# Fitting a minibinder to an isochorismatase-like protein

The site poses a problem of mixed chemistry. Built largely from loops, it scatters aromatic rings and a proline among acids, threonines and exposed backbone, so a binder must cover greasy patches without stranding the polar groups beside them. The target is an isochorismatase-like domain-containing protein from unclassified Chloroflexota, possibly a single domain of it, and the binder has 77 residues.

Target sequence: MSDNKTALVVIDAQVNMSDPDYPCYDARGVIGKLRTLIDKAHAADVPVIYIQNNGPEGEVDYPHTPGWEIDPEVAPAPGDTIIEKTTPDSFHETSLGEKLAAGGIKDLVIAGFQTDWCVQTTTRQAVNFGYNVTLVKDAHSTLDGKTRMASEIIAETNAELGEIATLKEASQVSF

Starting binder: SKEEKKLRRRLYLMRNMSMYLAIKKDEERLARGEPPQHKSDLDYENMTEEEMEKLLDEGPEFPAWLFEMFGDYPLRQ

This is the structural model for those sequences.
Amino acid sequence: MSDNKTALVVIDAQVNMSDPDYPCYDARGVIGKLRTLIDKAHAADVPVIYIQNNGPEGEVDYPHTPGWEIDPEVAPAPGDTIIEKTTPDSFHETSLGEKLAAGGIKDLVIAGFQTDWCVQTTTRQAVNFGYNVTLVKDAHSTLDGKTRMASEIIAETNAELGEIATLKEASQVSF
Amino acid sequence: SKEEKKLRRRLYLMRNMSMYLAIKKDEERLARGEPPQHKSDLDYENMTEEEMEKLLDEGPEFPAWLFEMFGDYPLRQ
Repeated sequence: MSDNKTALVVIDAQVNMSDPDYPCYDARGVIGKLRTLIDKAHAADVPVIYIQNNGPEGEVDYPHTPGWEIDPEVAPAPGDTIIEKTTPDSFHETSLGEKLAAGGIKDLVIAGFQTDWCVQTTTRQAVNFGYNVTLVKDAHSTLDGKTRMASEIIAETNAELGEIATLKEASQVSF
Repeated sequence: SKEEKKLRRRLYLMRNMSMYLAIKKDEERLARGEPPQHKSDLDYENMTEEEMEKLLDEGPEFPAWLFEMFGDYPLRQ
């Protein structure tokens, strides 16, 4: 029997990630992949947990400013959970661990932004805590770094995380 | 202003250092068979420069990426 319960964790799918001046690589494409994953999860009655980053005053993700809002194309539905955070680790000083435990969740499907920051940190932490993690390899993105293009960061991060988590494309994810 | 930007970047750094310390403490707990706590005991928001220097000197080695600043892009996590 499928004895493990799953949650979809959507990390930092906030308006600022597609800011026309500083968009994450293929941000609208990633948002589209997130929409697909969310629709699949809802159809299967799988919990969807949004992680929303709260930046300090003056930053694009300062709470209740336009960039901080969850992107309207992936707006939470009634019953979805929103958990706010202030660091790359979605577990750090949040209720995420408690909510997953209360729901009996052992399997996580992770997607969102930014590949090398919040997505990577949260993925590694979830694996360390014993969750079975699926990273959706085509549903996360980031900005160019100082020495690497965003596309290189995405590919290298997928290769590294694939050693500790399952990689799937959004089309291959089933709930 | 430049001063406000420096303060925001310092706040991000302190938040990330606190997170890293919490991660390392939780690794120790897991190695002992104890559950993670997902938090740091450090009052990083009120840390003085002297306390910061002491943490850097006497605490764990922080990875270089914690000190990285984005160029002209807005800071995000």

All structures here are computed, and all binding effects are predicted from them rather than measured. Each variant is built on and compared with the template, the best design so far. Substitutions are always in the binder, and the partners they contact belong to the target.

## Leu55Val and Gly59Asn

The way I see it, valine in place of Leu55 with asparagine in place of Gly59 is a predicted gain for binding. Neither position, in helix 2 and a loop respectively, has a steady partner before or after, so the effect is presumably indirect. The binder resettles: its Ser18 and His38 gain hydrogen bonds to the target's His92, and its Phe70 reaches Pro88, while its Trp65 leaves Trp117 and its Tyr73 leaves Tyr22. This becomes the template.

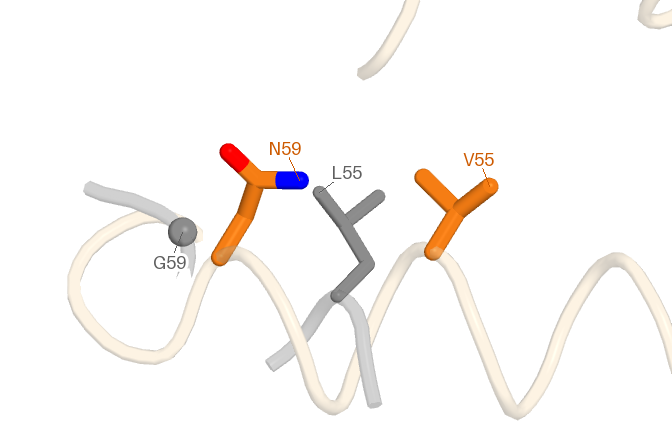
Leu55Val and Gly59Asn, with old side chains gray and new ones orange; target residues, blue in other close-ups, are too distant to appear. These views use one predicted model apiece and draw its polar contacts as dashes; only those that persist from model to model count as bonds in the text.

## His38Tyr and Tyr44Asn

With tyrosine in place of His38 and asparagine in place of Tyr44, the binder is predicted to underperform the template badly. In the template, His38 rests against the target's Phe91 and Phe129 and bonds through its backbone to His92 and Glu93, while Tyr44 hydrogen-bonds to Thr86 and Glu93. With both loop residues replaced, no reliable binding arrangement emerges.

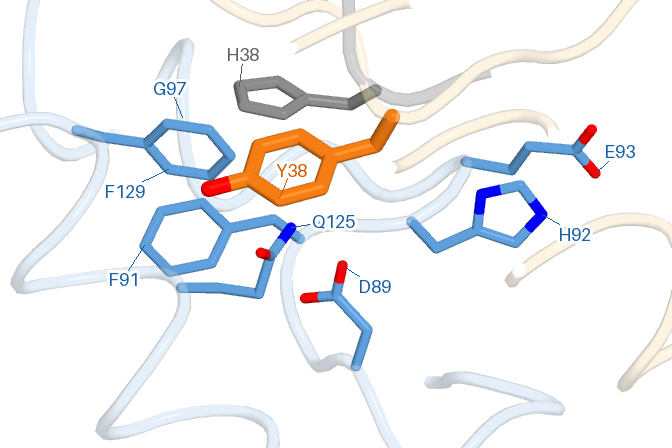
His38Tyr, laid onto the template's pose, beside target Phe91, His92, Glu93 and Phe129.

## Asn16Met and Glu68Lys

In terms of predicted binding, methionine in place of Asn16 with lysine in place of Glu68 is an improvement. Asn16, in helix 1, only grazes the target's Pro88 and Trp117, whereas methionine settles onto the proline, a natural partner for a flexible nonpolar chain. Position 68, in helix 3, has no steady partner either way. Methionine is the likelier contributor, though it is not tested alone, and both carry forward.

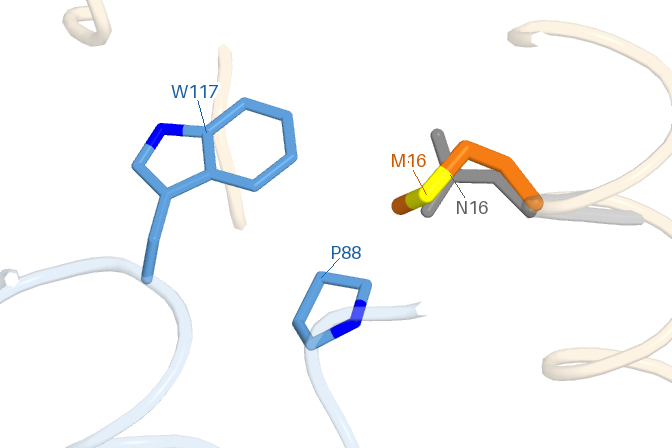
Asn16Met beside target Pro88 and Trp117.

## Arg15Glu and Met69Phe

The complex with glutamate in place of Arg15 and phenylalanine in place of Met69 is modelled to bind far less tightly. From helix 1, Arg15 lies along the target's Thr86 and hydrogen-bonds to the Asn54 backbone. Glutamate is shorter, cannot donate that bond, and hardly reaches the threonine. Phe69 adds a backbone bond to Gln120, but the binder moves and its Phe70 loses Pro88.

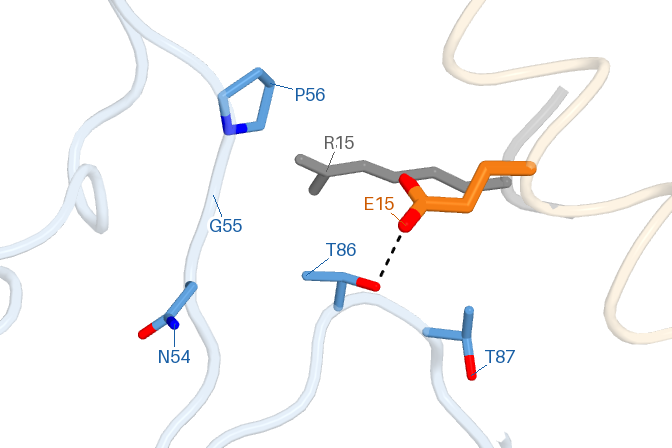
Arg15Glu near target Asn54, Thr86 and Thr87.

## Met19Ala and His38Asp

The computed verdict on alanine in place of Met19 with aspartate in place of His38 is sharply reduced binding. Met19, in helix 1, spans the target's Thr87, Pro88, Asp89 and His92; alanine loses Pro88 and Asp89. Asp38 hydrogen-bonds to His92, but gives up Phe91 and brings its negative charge close to Asp89. The binder shifts, and either lost packing or repulsion could be responsible.

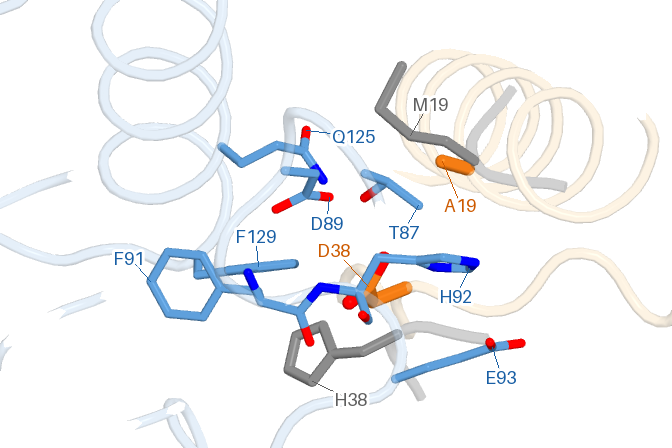
Met19Ala and His38Asp among target Thr87, Asp89, Phe91, His92 and Phe129.

## Ala22Met

As I read it, methionine in place of Ala22 is a large predicted loss. The alanine, in helix 1, just brushes the target's His92, and with methionine the binder finds no convincing placement. I infer that there is too little room for a long side chain.

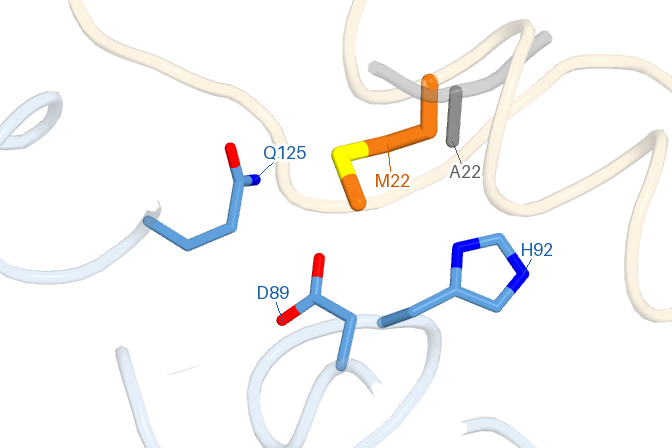
Ala22Met near target Asp89, His92 and Gln125.

## Tyr12Thr and His38Tyr

With threonine in place of Tyr12 and tyrosine in place of His38, the binder is expected to perform like the template, which stays. Neither residue at 12 has a steady partner. Tyr38 keeps the contacts with the target's Phe91, Phe129 and Glu93 and extends to Gly97 and Glu98, without evident benefit. Since tyrosine fits here, the earlier loss with Tyr38 more likely came from replacing Tyr44.

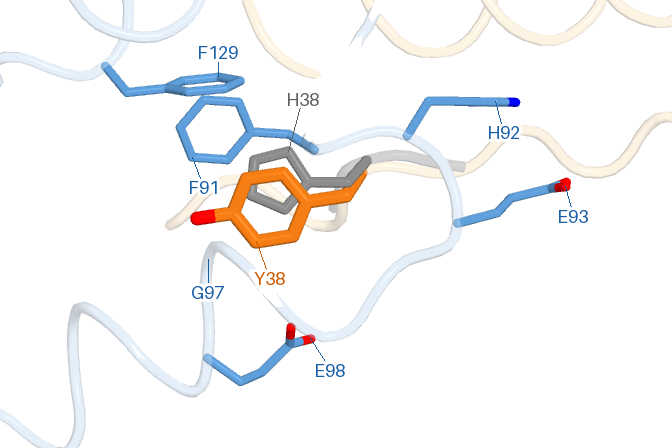
Tyr12Thr is paired with His38Tyr, the substitution shown beside target Phe91, Gly97, Glu98 and Phe129.

## Tyr12Arg and Met19Ala

For predicted binding, arginine in place of Tyr12 with alanine in place of Met19 is a long step backward. No dependable complex emerges. Tyr12 has no steady contact to lose, so my suspicion falls on removing the methionine's broad cover of the target's Thr87 to Asp89 and His92.

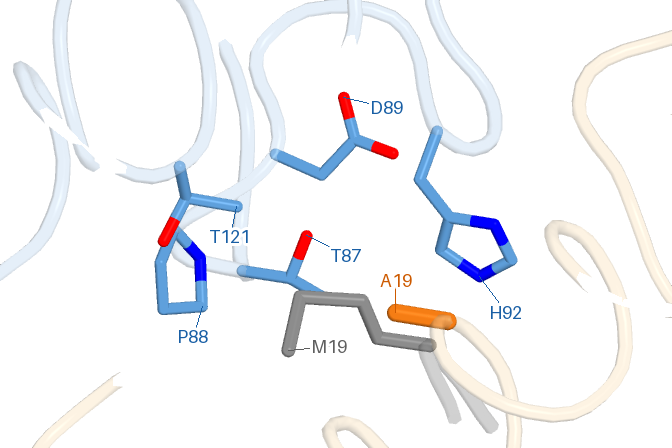
Met19Ala facing target Thr87, Pro88, Asp89 and His92.

## Phe70Leu

The complex with leucine in place of Phe70 is predicted to bind less tightly. From helix 3, the phenyl ring touches both Pro88 and Trp117 of the target. Leucine keeps only the tryptophan, suggesting that nonpolar character is not enough without the ring's reach.

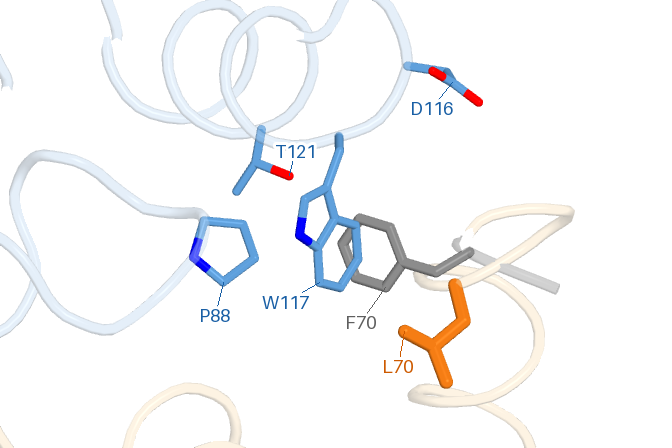
Phe70Leu beside target Pro88 and Trp117.

## Lys39Asn and Phe70Tyr

The computed verdict on asparagine in place of Lys39 with tyrosine in place of Phe70 is essentially unchanged binding. Both residues at loop position 39 merely skim the target's His92 and Glu93. Tyr70 preserves the ring contacts with Pro88 and Trp117, and its new hydrogen bond to Thr121 brings no clear advantage. The template stays.

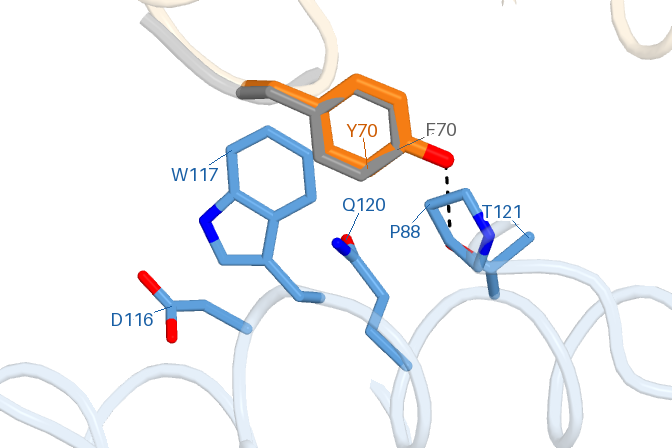
Phe70Tyr with target Pro88, Trp117 and Thr121.

## Arg15His and Pro36Glu

To my eye, histidine in place of Arg15 with glutamate in place of Pro36 is a heavy predicted loss. His15 touches and hydrogen-bonds to the target's Thr86, but lacks arginine's bond to the Asn54 backbone. Glu36 still meets Phe129, though it offers that ring a charged neighbor and may loosen the binder's loop. Either could account for the result.

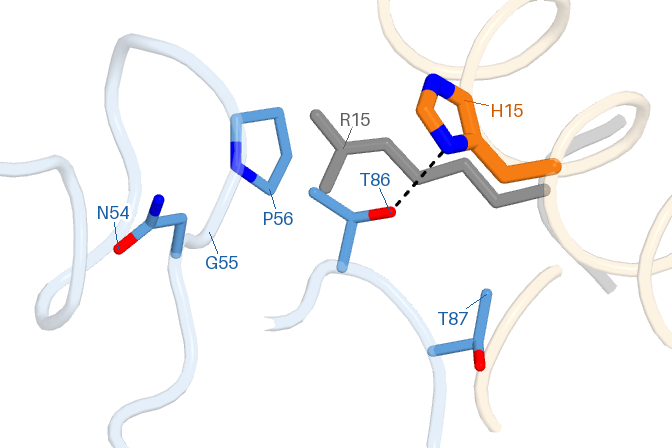
Arg15His near target Asn54 and Thr86.

## Arg15Phe and Lys39Ala

With phenylalanine in place of Arg15 and alanine in place of Lys39, the binder is predicted to fall far short of the template, and cannot be placed with confidence. Lys39 is marginal to the interface, so I suspect position 15, where a rigid ring with no donor replaces arginine beside the target's Asn54 and Thr86.

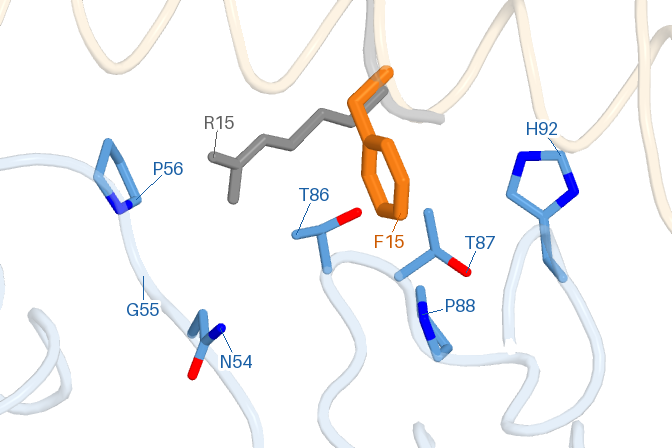
Arg15Phe, laid onto the template's pose, near target Asn54, Thr86 and Thr87.

## Phe70Val

In terms of modelled binding, valine in place of Phe70 is a major step backward. Like leucine, it retains the target's Trp117 and loses Pro88. The smaller side chain fares worse still, which fits a need to fill the space between them.

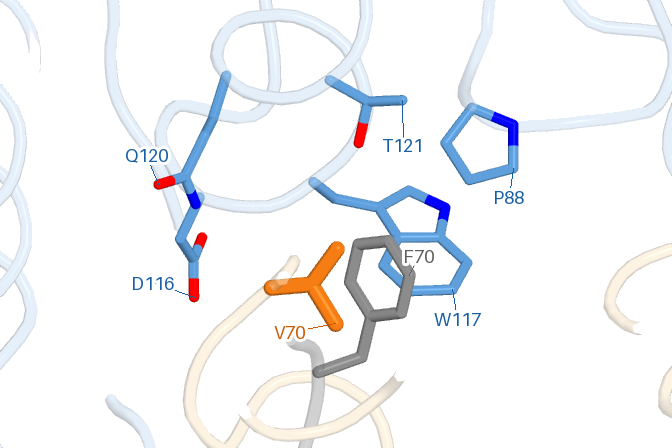
Phe70Val beside target Pro88 and Trp117.

## Pro63Phe

The complex with phenylalanine in place of Pro63 is predicted to bind more tightly. Neither residue has a steady target contact, though the binder's Arg15 now also reaches Thr87. Removing proline may alter how helix 3 sits, but the contacts do not explain the gain. This is the new template.

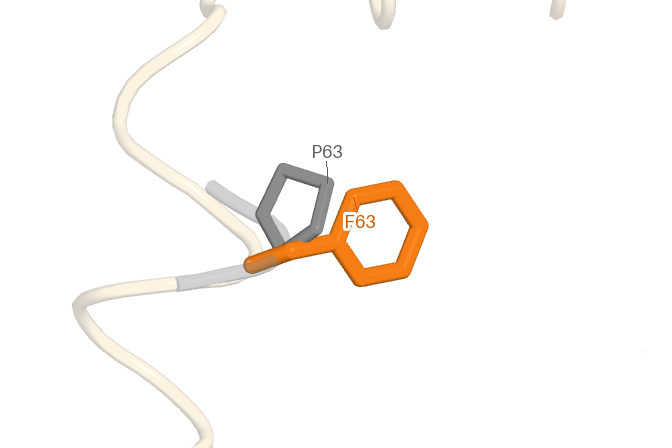
Pro63Phe, with no target residue close enough to draw.

## Tyr12Arg and Glu61Asp

The predicted verdict on arginine in place of Tyr12 with aspartate in place of Glu61 is little change, so the template stays. Tyr12 only grazes the target's Trp117, whereas arginine lies against Pro56 and forms a salt bridge with Glu59, as does the binder's Arg8. Arg15, however, loses Thr87, and position 61 remains without a steady partner. That Arg12 is tolerated strengthens the earlier case against Ala19.

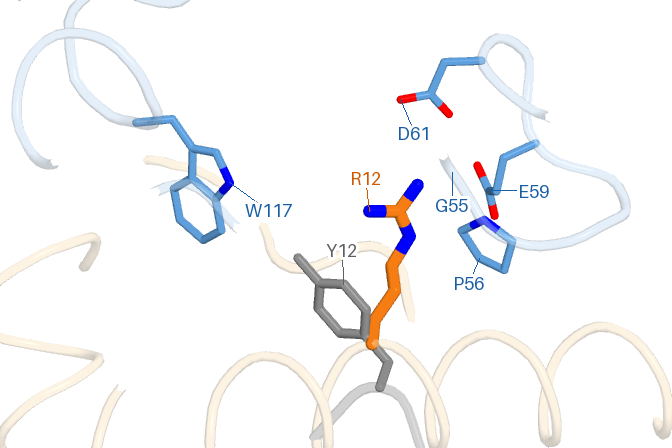
Tyr12Arg near target Pro56, Glu59 and Trp117.

## Ala64Asp

The way I see it, aspartate in place of Ala64 is a non-event for predicted binding. This helix 3 position has no steady partner in either form, and although the binder's Leu75 slips off the target's Trp117, no clear cost follows. The template stays.

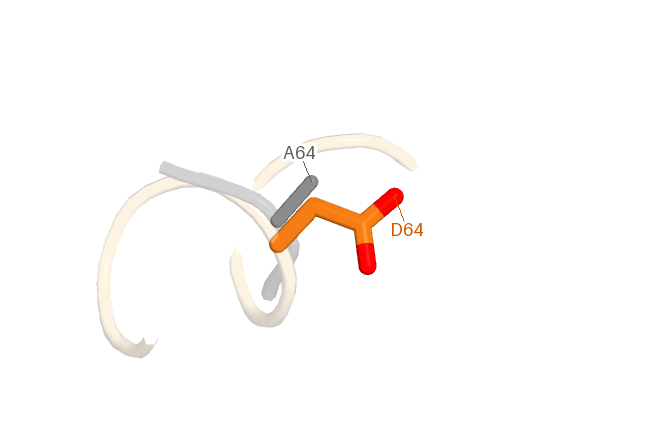
Ala64Asp, with no target residue within drawing range.

## His38Gly and Lys39Leu

With glycine in place of His38 and leucine in place of Lys39, the binder is expected to underperform the template by a wide margin, and has no well-defined docking position. Glycine removes the ring that meets the target's Phe91 and Phe129, and may loosen the backbone that bonds to His92 and Glu93. Leucine's share cannot be separated.

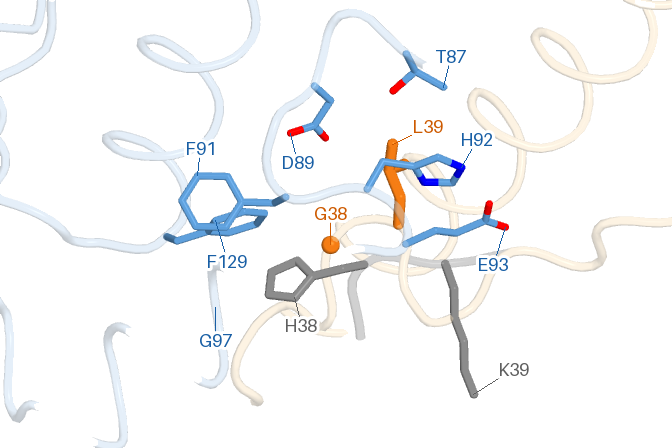
His38Gly and Lys39Leu, laid onto the template's pose, near target Phe91, His92, Glu93 and Phe129.

## Tyr12Arg and Ala64Asp

For predicted binding, arginine in place of Tyr12 with aspartate in place of Ala64 is neither gain nor loss. Arg12 and the binder's Arg8 again pair with the target's Glu59, while Asp64 has no steady partner. The binder shifts, and its Arg15, Asp72 and Tyr73 lose contacts with Thr87, Lys146 and Gln114 respectively, perhaps offsetting the salt bridges. The template stays.

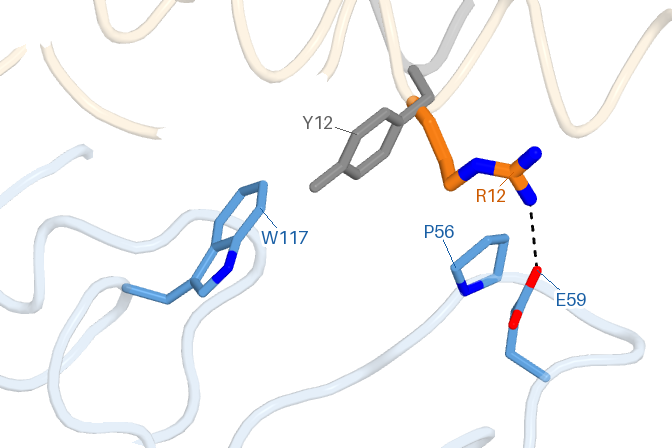
Tyr12Arg with target Pro56, Glu59 and Trp117.

## What the target asks of a binder

The best design is the Pro63Phe variant, which also carries Met16, Val55, Asn59 and Lys68. It is predicted to bind far better than the start, with a confidently modelled interface.

Final binder: SKEEKKLRRRLYLMRMMSMYLAIKKDEERLARGEPPQHKSDLDYENMTEEEMEKVLDENPEFFAWLFKMFGDYPLRQ

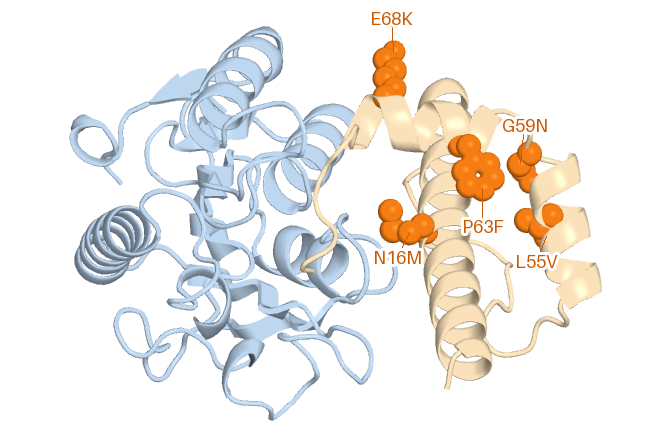
The final complex, with the target pale blue, the binder pale orange and side chains that differ from the start as orange spheres.

The predictions favor nonpolar cover around the target's Pro88 and Trp117: methionines at binder positions 16 and 19, and an aromatic ring at 70. They favor a ring at 38, histidine or tyrosine, against Phe91 and Phe129, with Tyr44 bonding to Glu93. Arginine looks best at 15, beside Thr86 and Thr87, although its replacements all come paired with other substitutions. The binder's tail, Asp72 to Arg76, adds hydrogen bonds and packing around the target's Tyr22, Gln114, Trp117 and Leu143 to Thr147, but is never varied.

The predictions argue against bulk at 22, smaller aliphatic residues at 70 and, less directly, trimming Met19 or putting an acid at 38 near the target's Asp89. Extra salt bridges to its Glu59 bring no net gain, whereas substitutions away from the contact surface can, apparently by changing how the binder sits.